# Antibody replacements at a DUF1922 interface

The target is an archaeal DUF1922 domain-containing protein.

Target sequence: MKDRYVVAECPRCHTLLVADARYKSKTCPKCGSRIPIDSLKVIQTARDSREARMILSEAKARRGGVGPKMI

Starting antibody Fv, numbered sequentially along each chain: VH: EVQLQQSGPELVKPGASVKMSCKASGYTFTNYTMHWVKQKPGQGLEWIGYILPALDRTKYNEKFKGKATLTSDKSSSTAYMELSSLTSEDSAVYYCARSGRDYYWGQGTLVTVSA VL: DIVMTQSPATLSVTPGDRVSLSCRASQSISNQLHWYRQKSHESPRLLIKYANELESGIPSRFSGSGSGSDFTLSINSVEPEDVGVYYCQNDYMGIWTFGSGTKLEIK

Folding the sequences together gives this model.
Amino acid sequence: MKDRYVVAECPRCHTLLVADARYKSKTCPKCGSRIPIDSLKVIQTARDSREARMILSEAKARRGGVGPKMI
Amino acid sequence: EVQLQQSGPELVKPGASVKMSCKASGYTFTNYTMHWVKQKPGQGLEWIGYILPALDRTKYNEKFKGKATLTSDKSSSTAYMELSSLTSEDSAVYYCARSGRDYYWGQGTLVTVSA
Amino acid sequence: DIVMTQSPATLSVTPGDRVSLSCRASQSISNQLHWYRQKSHESPRLLIKYANELESGIPSRFSGSGSGSDFTLSINSVEPEDVGVYYCQNDYMGIWTFGSGTKLEIK
């Protein structure tokens, strides 16, 4: 079953966000840019919004220091 | 370092098909959309489409629907493009390109269609 | 659907000149406009993203301006290494469309 949510990074301002993969785009909550879902950097998918929020929180915690694996 | 290594040049006959590859390294392949771009000799750049492996999604320029097929192999971090029913109009260099925070382009694959 | 019109088609300049390259979109694309330079026998290289954001590793003599449908790439002091073809590209709605290019030559 295909997951419905993505935990992702905005390609413009690099903030972490959750987007509903059923929609075509997401407005970035930080920079306000309207970003196509397929242009996001997908960190991880999630089945529902609760799982997505948990994954987002964990990703933010890793980033809060020096990120473990940065390109 | 991020690298996109494309397969070597192809010399093919009209009516045939060709499948070329773009091997990604230095980043998590499935997280980023891979675009494909055509450039005929001495001419400009033309977008073919993209594939996003994390969501199993593709999108095509309407002009290339039925001509190009985009796939990927997540286990080998490789994107593929197949061009079908080749004509002389398909003779070009084909690039793969990754967008995101930084942009990376492969070196191009030259396809020559000749009788 | 979106047409990108670049002008001029060819620009012949002397090193040290300030130059401006124009790109016009057939409809508003907000700031979803990027600039590339392609040198002979090379892949395109991104110079400017989102109309005015300089890509990492690109010299500060390059700058971009504009929004909506009219965009400009400026080089404030052309160097011989800047020879090549410059393309504007929009990625509005996730679709890439390129302009026809401006060839920059040194006299």

All structures and binding outcomes here are computed predictions, untested by experiment.

## Candidate 1

Q: Is VH R57D worse at binding than the starting sequence?

A: Yes, it is predicted to be far worse. VH R57 forms a salt bridge with target D38 and hydrogen-bonds to the target A21 backbone. With aspartate, no reliable binding arrangement emerges, plausibly because it is too short for the hydrogen bond and repels D38.

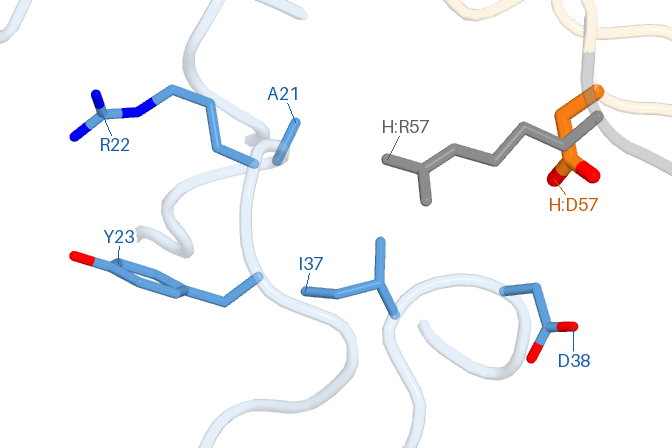
VH R57D, old side chain gray and new orange, with target A21 and D38 in blue. Only one of the repeated predictions is pictured each time, with dashes for its possible hydrogen bonds; the text goes by what most predictions agree on, which may be fewer bonds.

## Candidate 2

Q: Would VH A54I with VH L55R make a stronger or weaker binder?

A: Much weaker, the prediction suggests. VH A54 and L55 rest against target V42 and V6, respectively, and the variant cannot be placed with confidence. Bulk or charge may disrupt these nonpolar contacts, but the pair does not separate the two effects.

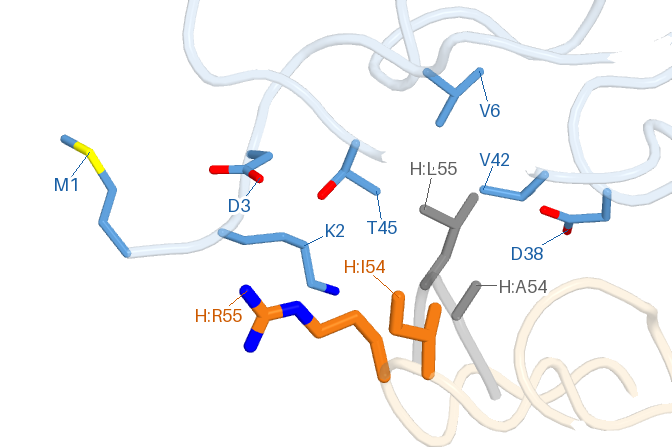
VH A54I and L55R overlaid on the parent pose, near target V6 and V42.

## Candidate 3

Q: Consider VH L55P. Does it raise, lower or preserve binding?

A: It sharply lowers predicted binding. Leucine packs against target V6, whereas proline yields no dependable complex. Proline has less reach and may also distort CDR-H2.

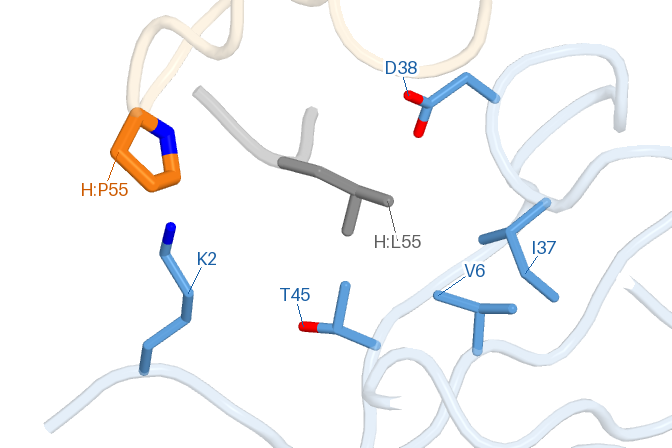
VH L55P overlaid on the parent pose, near target V6.

## Candidate 4

Q: What would you expect VH G100E to do to binding strength?

A: Probably nothing, by prediction. This CDR-H3 glycine grazes target P11, while glutamate lies against target I43 with the antibody positioned differently. The new arrangement brings no clear advantage, so glycine stays.

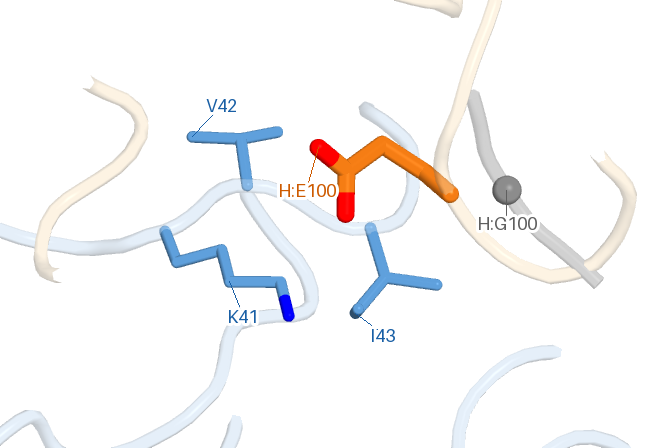
VH G100E near target I43, with the parent overlaid on the new pose.

## Candidate 5

Q: Is VH L52G worse at binding than the parent sequence?

A: Yes, far worse in the model. Leucine sits against target D38, and with glycine the docking becomes uncertain. Removing the side chain probably leaves a gap and loosens CDR-H2.

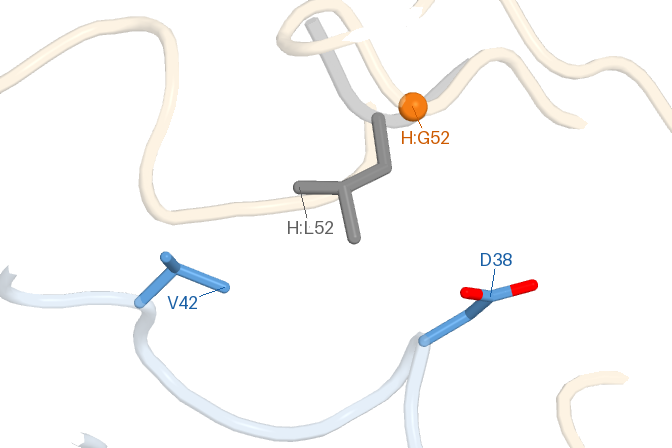
VH L52G overlaid on the parent pose, near target D38 and V42.

## Candidate 6

Q: Would VL Y50L make a stronger or weaker binder?

A: Neither; predicted binding is equivalent. Tyrosine packs against target R12, while leucine only brushes target E9 and K41 in a different binding arrangement. These contacts do not explain the tie. Tyrosine stays.

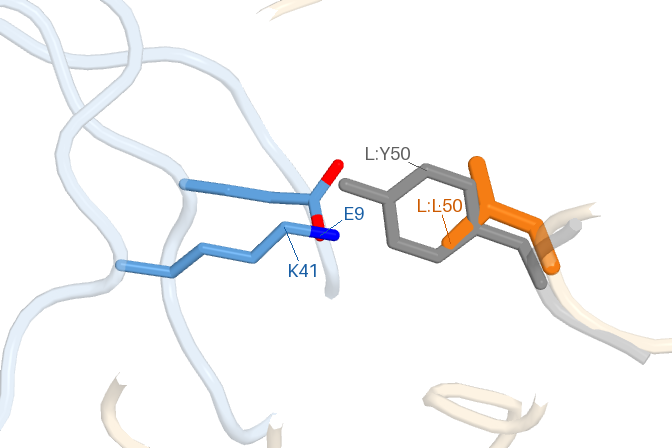
VL Y50L near target E9 and K41, with the parent overlaid on the new pose.

## Candidate 7

Q: Consider VH L52N. Does it raise, lower or preserve binding?

A: It greatly raises predicted binding and enters the parent sequence. Asparagine keeps leucine's packing against target D38 and adds a hydrogen bond to it. An amide likely suits this acidic helix residue better than a hydrocarbon does.

Elsewhere, VH N31, VH L55 and VL M93 gain packing against target K41, A21 and R34, respectively, while VH Y32 loses its hydrogen bond to target K41.

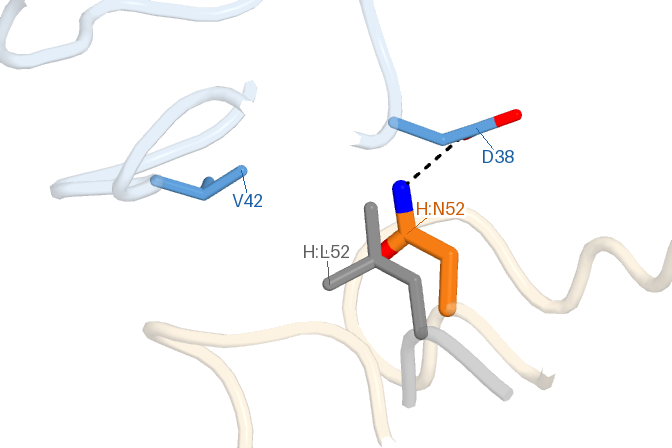
VH L52N with target D38 and V42.

## Candidate 8

Q: What, if anything, should VH R101K do to binding?

A: Little change is predicted, and arginine stays. Arginine lies against target H14, whereas lysine makes no lasting contact, and VL M93 loses its packing against target R34. Neither contact appears essential.

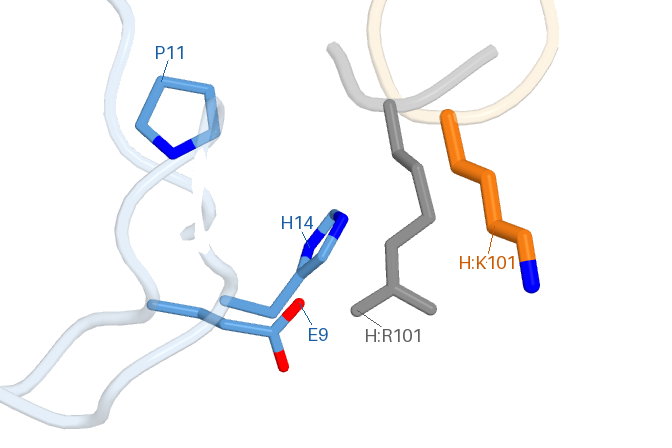
VH R101K with target E9, P11 and H14.

## Candidate 9

Q: Is VH N31Y worse at binding than the parent sequence?

A: Yes, it is predicted to be worse. Tyrosine keeps the packing against target K41 but loses both hydrogen bonds to the target V42 backbone. Asparagine probably fits this strand edge better than a bulky ring.

The VH N52 hydrogen bond also moves from the side chain of target D38 to its backbone, VH L55 trades target A21 for V42, and VH Y32 stops packing against target K41.

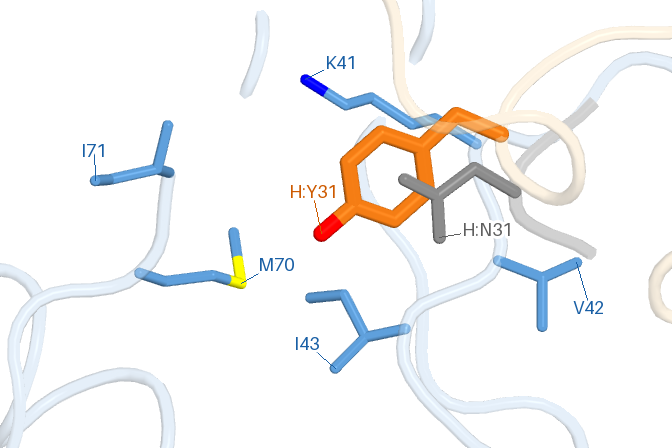
VH N31Y with target K41 and V42.

## Candidate 10

Q: Would VH T58I with VL N31R make a stronger or weaker binder?

A: Stronger, the prediction suggests, and both enter the parent sequence. Neither residue at VH 58 steadily touches the target. VL N31 grazes target R12, and arginine puts a like charge beside it, while VL M93 loses its packing against target R34. The contacts do not explain the gain.

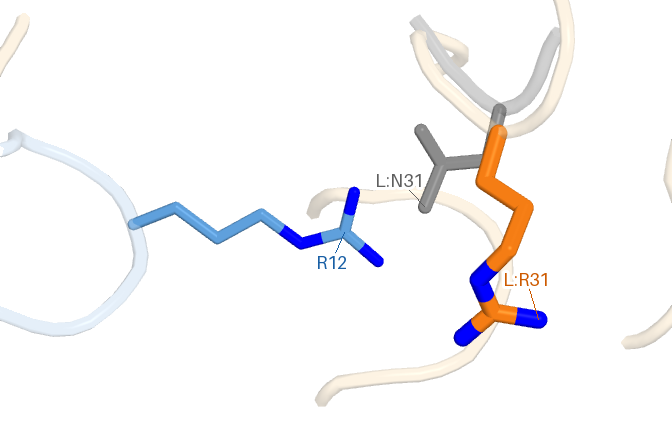
VL N31R with target R12.

## Candidate 11

Q: Consider the reversal VL R31N. Does it raise, lower or preserve binding?

A: It preserves predicted binding. A faint contact with target R12 replaces the close pair of positive charges. Because this candidate retains VH I58, the preceding gain probably comes from VH T58I, acting indirectly. The parent sequence keeps VL R31.

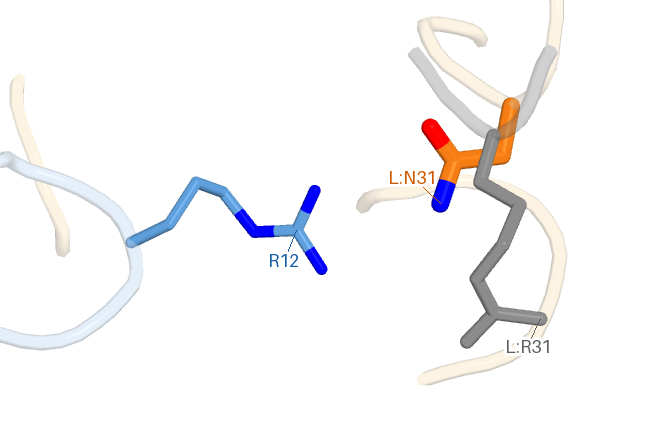
VL R31N with target R12.

## Candidate 12

Q: What would you expect VH L55I to do to binding strength?

A: It is expected to weaken it severely. VH L55 now packs against target V6 and A21, and its backbone hydrogen-bonds to target K2. Isoleucine gives no trustworthy complex. It is similarly hydrophobic but branches nearer the backbone, suggesting that shape matters here.

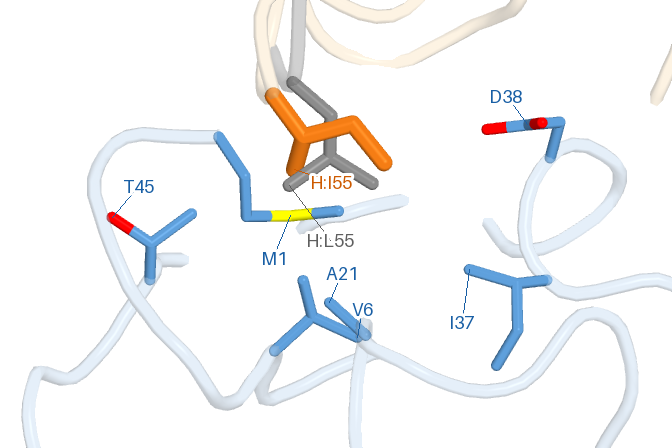
VH L55I with target V6 and A21.

## Candidate 13

Q: Is VH G100R worse at binding than the parent sequence?

A: Yes, far worse by prediction. Glycine only skims target P11, while arginine presses against target P11 and K41. Since glutamate is tolerated in an earlier parent, albeit in another pose, positive charge beside K41 may be more troublesome than size alone.

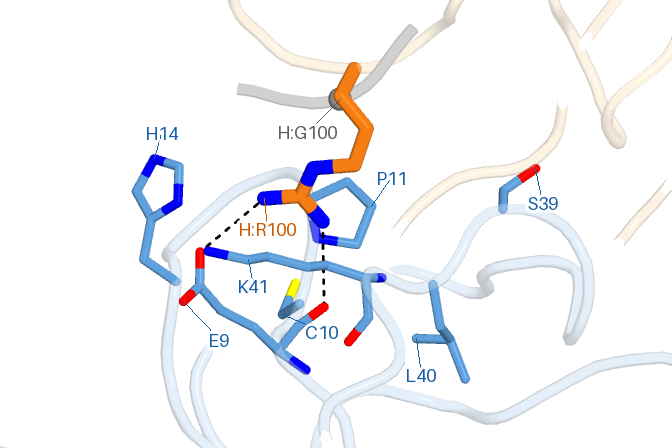
VH G100R with target P11 and K41.

## Candidate 14

Q: Would VH D56E make a stronger or weaker binder?

A: Neither; the two are modelled as comparable, and aspartate stays. Its backbone hydrogen bond to target K2 gives way to a marginal contact, suggesting that this bond contributes little.

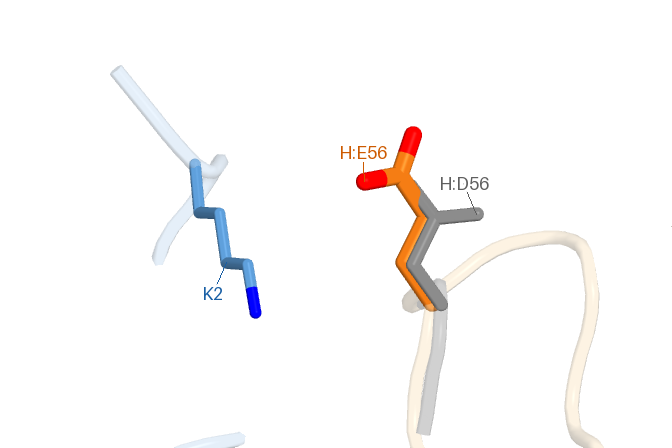
VH D56E with target K2.

## Candidate 15

Q: Consider VH A54R. Does it raise, lower or preserve binding?

A: It greatly lowers predicted binding. Alanine fits against target V42, and arginine leaves the antibody without a convincing placement. The space probably suits only a small side chain, which is also consistent with the pair containing VH A54I.

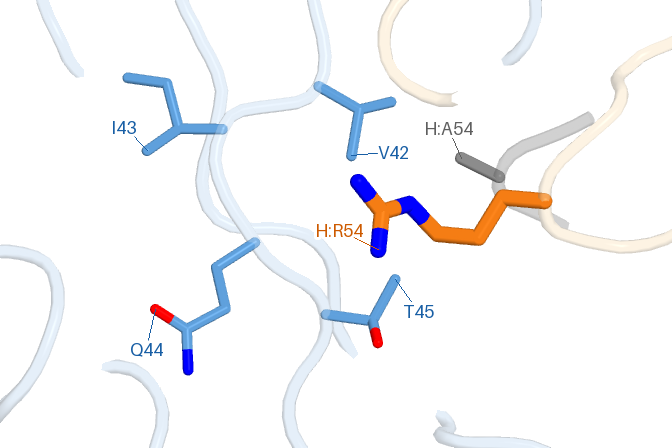
VH A54R overlaid on the parent pose, near target V42 and T45.

## Candidate 16

Q: What, if anything, should VH L55K do to binding?

A: A large loss is predicted. No reliable complex forms to replace leucine's contacts with target V6, A21 and K2. Together with proline and isoleucine, lysine suggests that this site needs both leucine's shape and its nonpolar character.

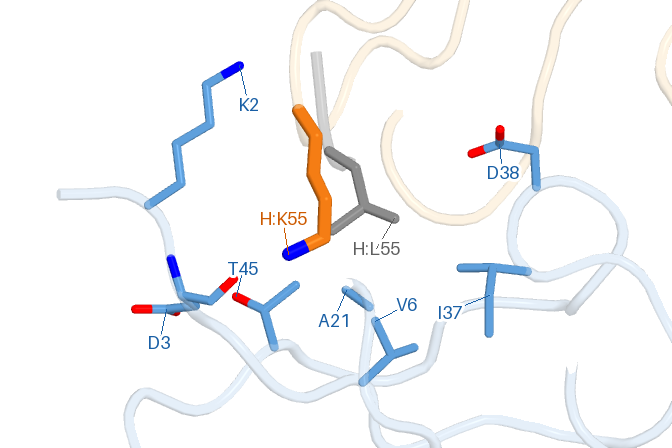
VH L55K overlaid on the parent pose, near target K2, V6 and A21.

## Candidate 17

Q: Is VL M93D worse at binding than the parent sequence?

A: No, it is predicted to be better, and it is kept. Methionine only brushes target K24 and P36, whereas aspartate forms a salt bridge with target R34. The neighbouring VL Y92 backbone also gains a hydrogen bond to R34. Complementary charge probably anchors CDR-L3 to this strand.

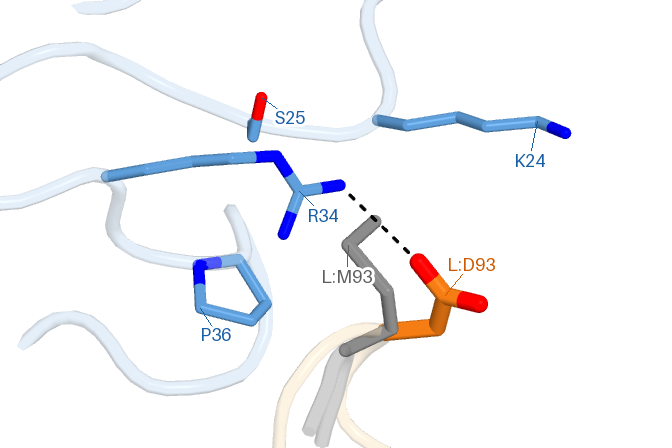
VL M93D with target K24, R34 and P36.

## What the predictions favor

The best design is candidate 17, which carries VH L52N, VH T58I, VL N31R and VL M93D. It has a confidently modelled interface and is predicted to bind far better than the starting antibody.

Final sequence: VH: EVQLQQSGPELVKPGASVKMSCKASGYTFTNYTMHWVKQKPGQGLEWIGYINPALDRIKYNEKFKGKATLTSDKSSSTAYMELSSLTSEDSAVYYCARSGRDYYWGQGTLVTVSA VL: DIVMTQSPATLSVTPGDRVSLSCRASQSISRQLHWYRQKSHESPRLLIKYANELESGIPSRFSGSGSGSDFTLSINSVEPEDVGVYYCQNDYDGIWTFGSGTKLEIK

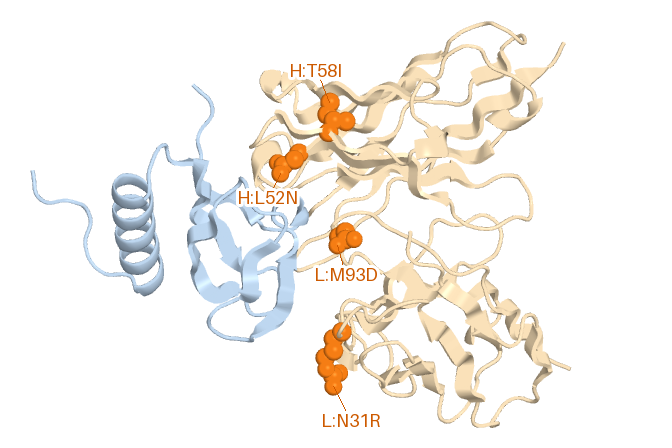
The final complex, with the target pale blue, the antibody pale orange and the changed side chains as orange spheres.

The predictions favor surrounding target D38 with hydrogen-bond donors and a positive charge: VH Y50, N52 and R57, with VH T33 reaching its backbone. Beside them, they favor a small alanine at VH 54 against target V42 and leucine specifically at VH 55 against target V6 and A21. Asparagine at VH 31 suits the target V42 backbone.

Aspartate is favored at VL 93, opposite target R34, and isoleucine at VH 58 seems to help without steady contact. VL Y50 and E53 meet target R12, although the E53 salt bridge is untested. VH 56, VH 101, VL 31 and VL 50 tolerate the alternatives tried.

The predictions disfavor aspartate at VH 57, glycine at VH 52, bulky residues at VH 31 or 54, arginine at VH 100, and even a conservative replacement of VH L55.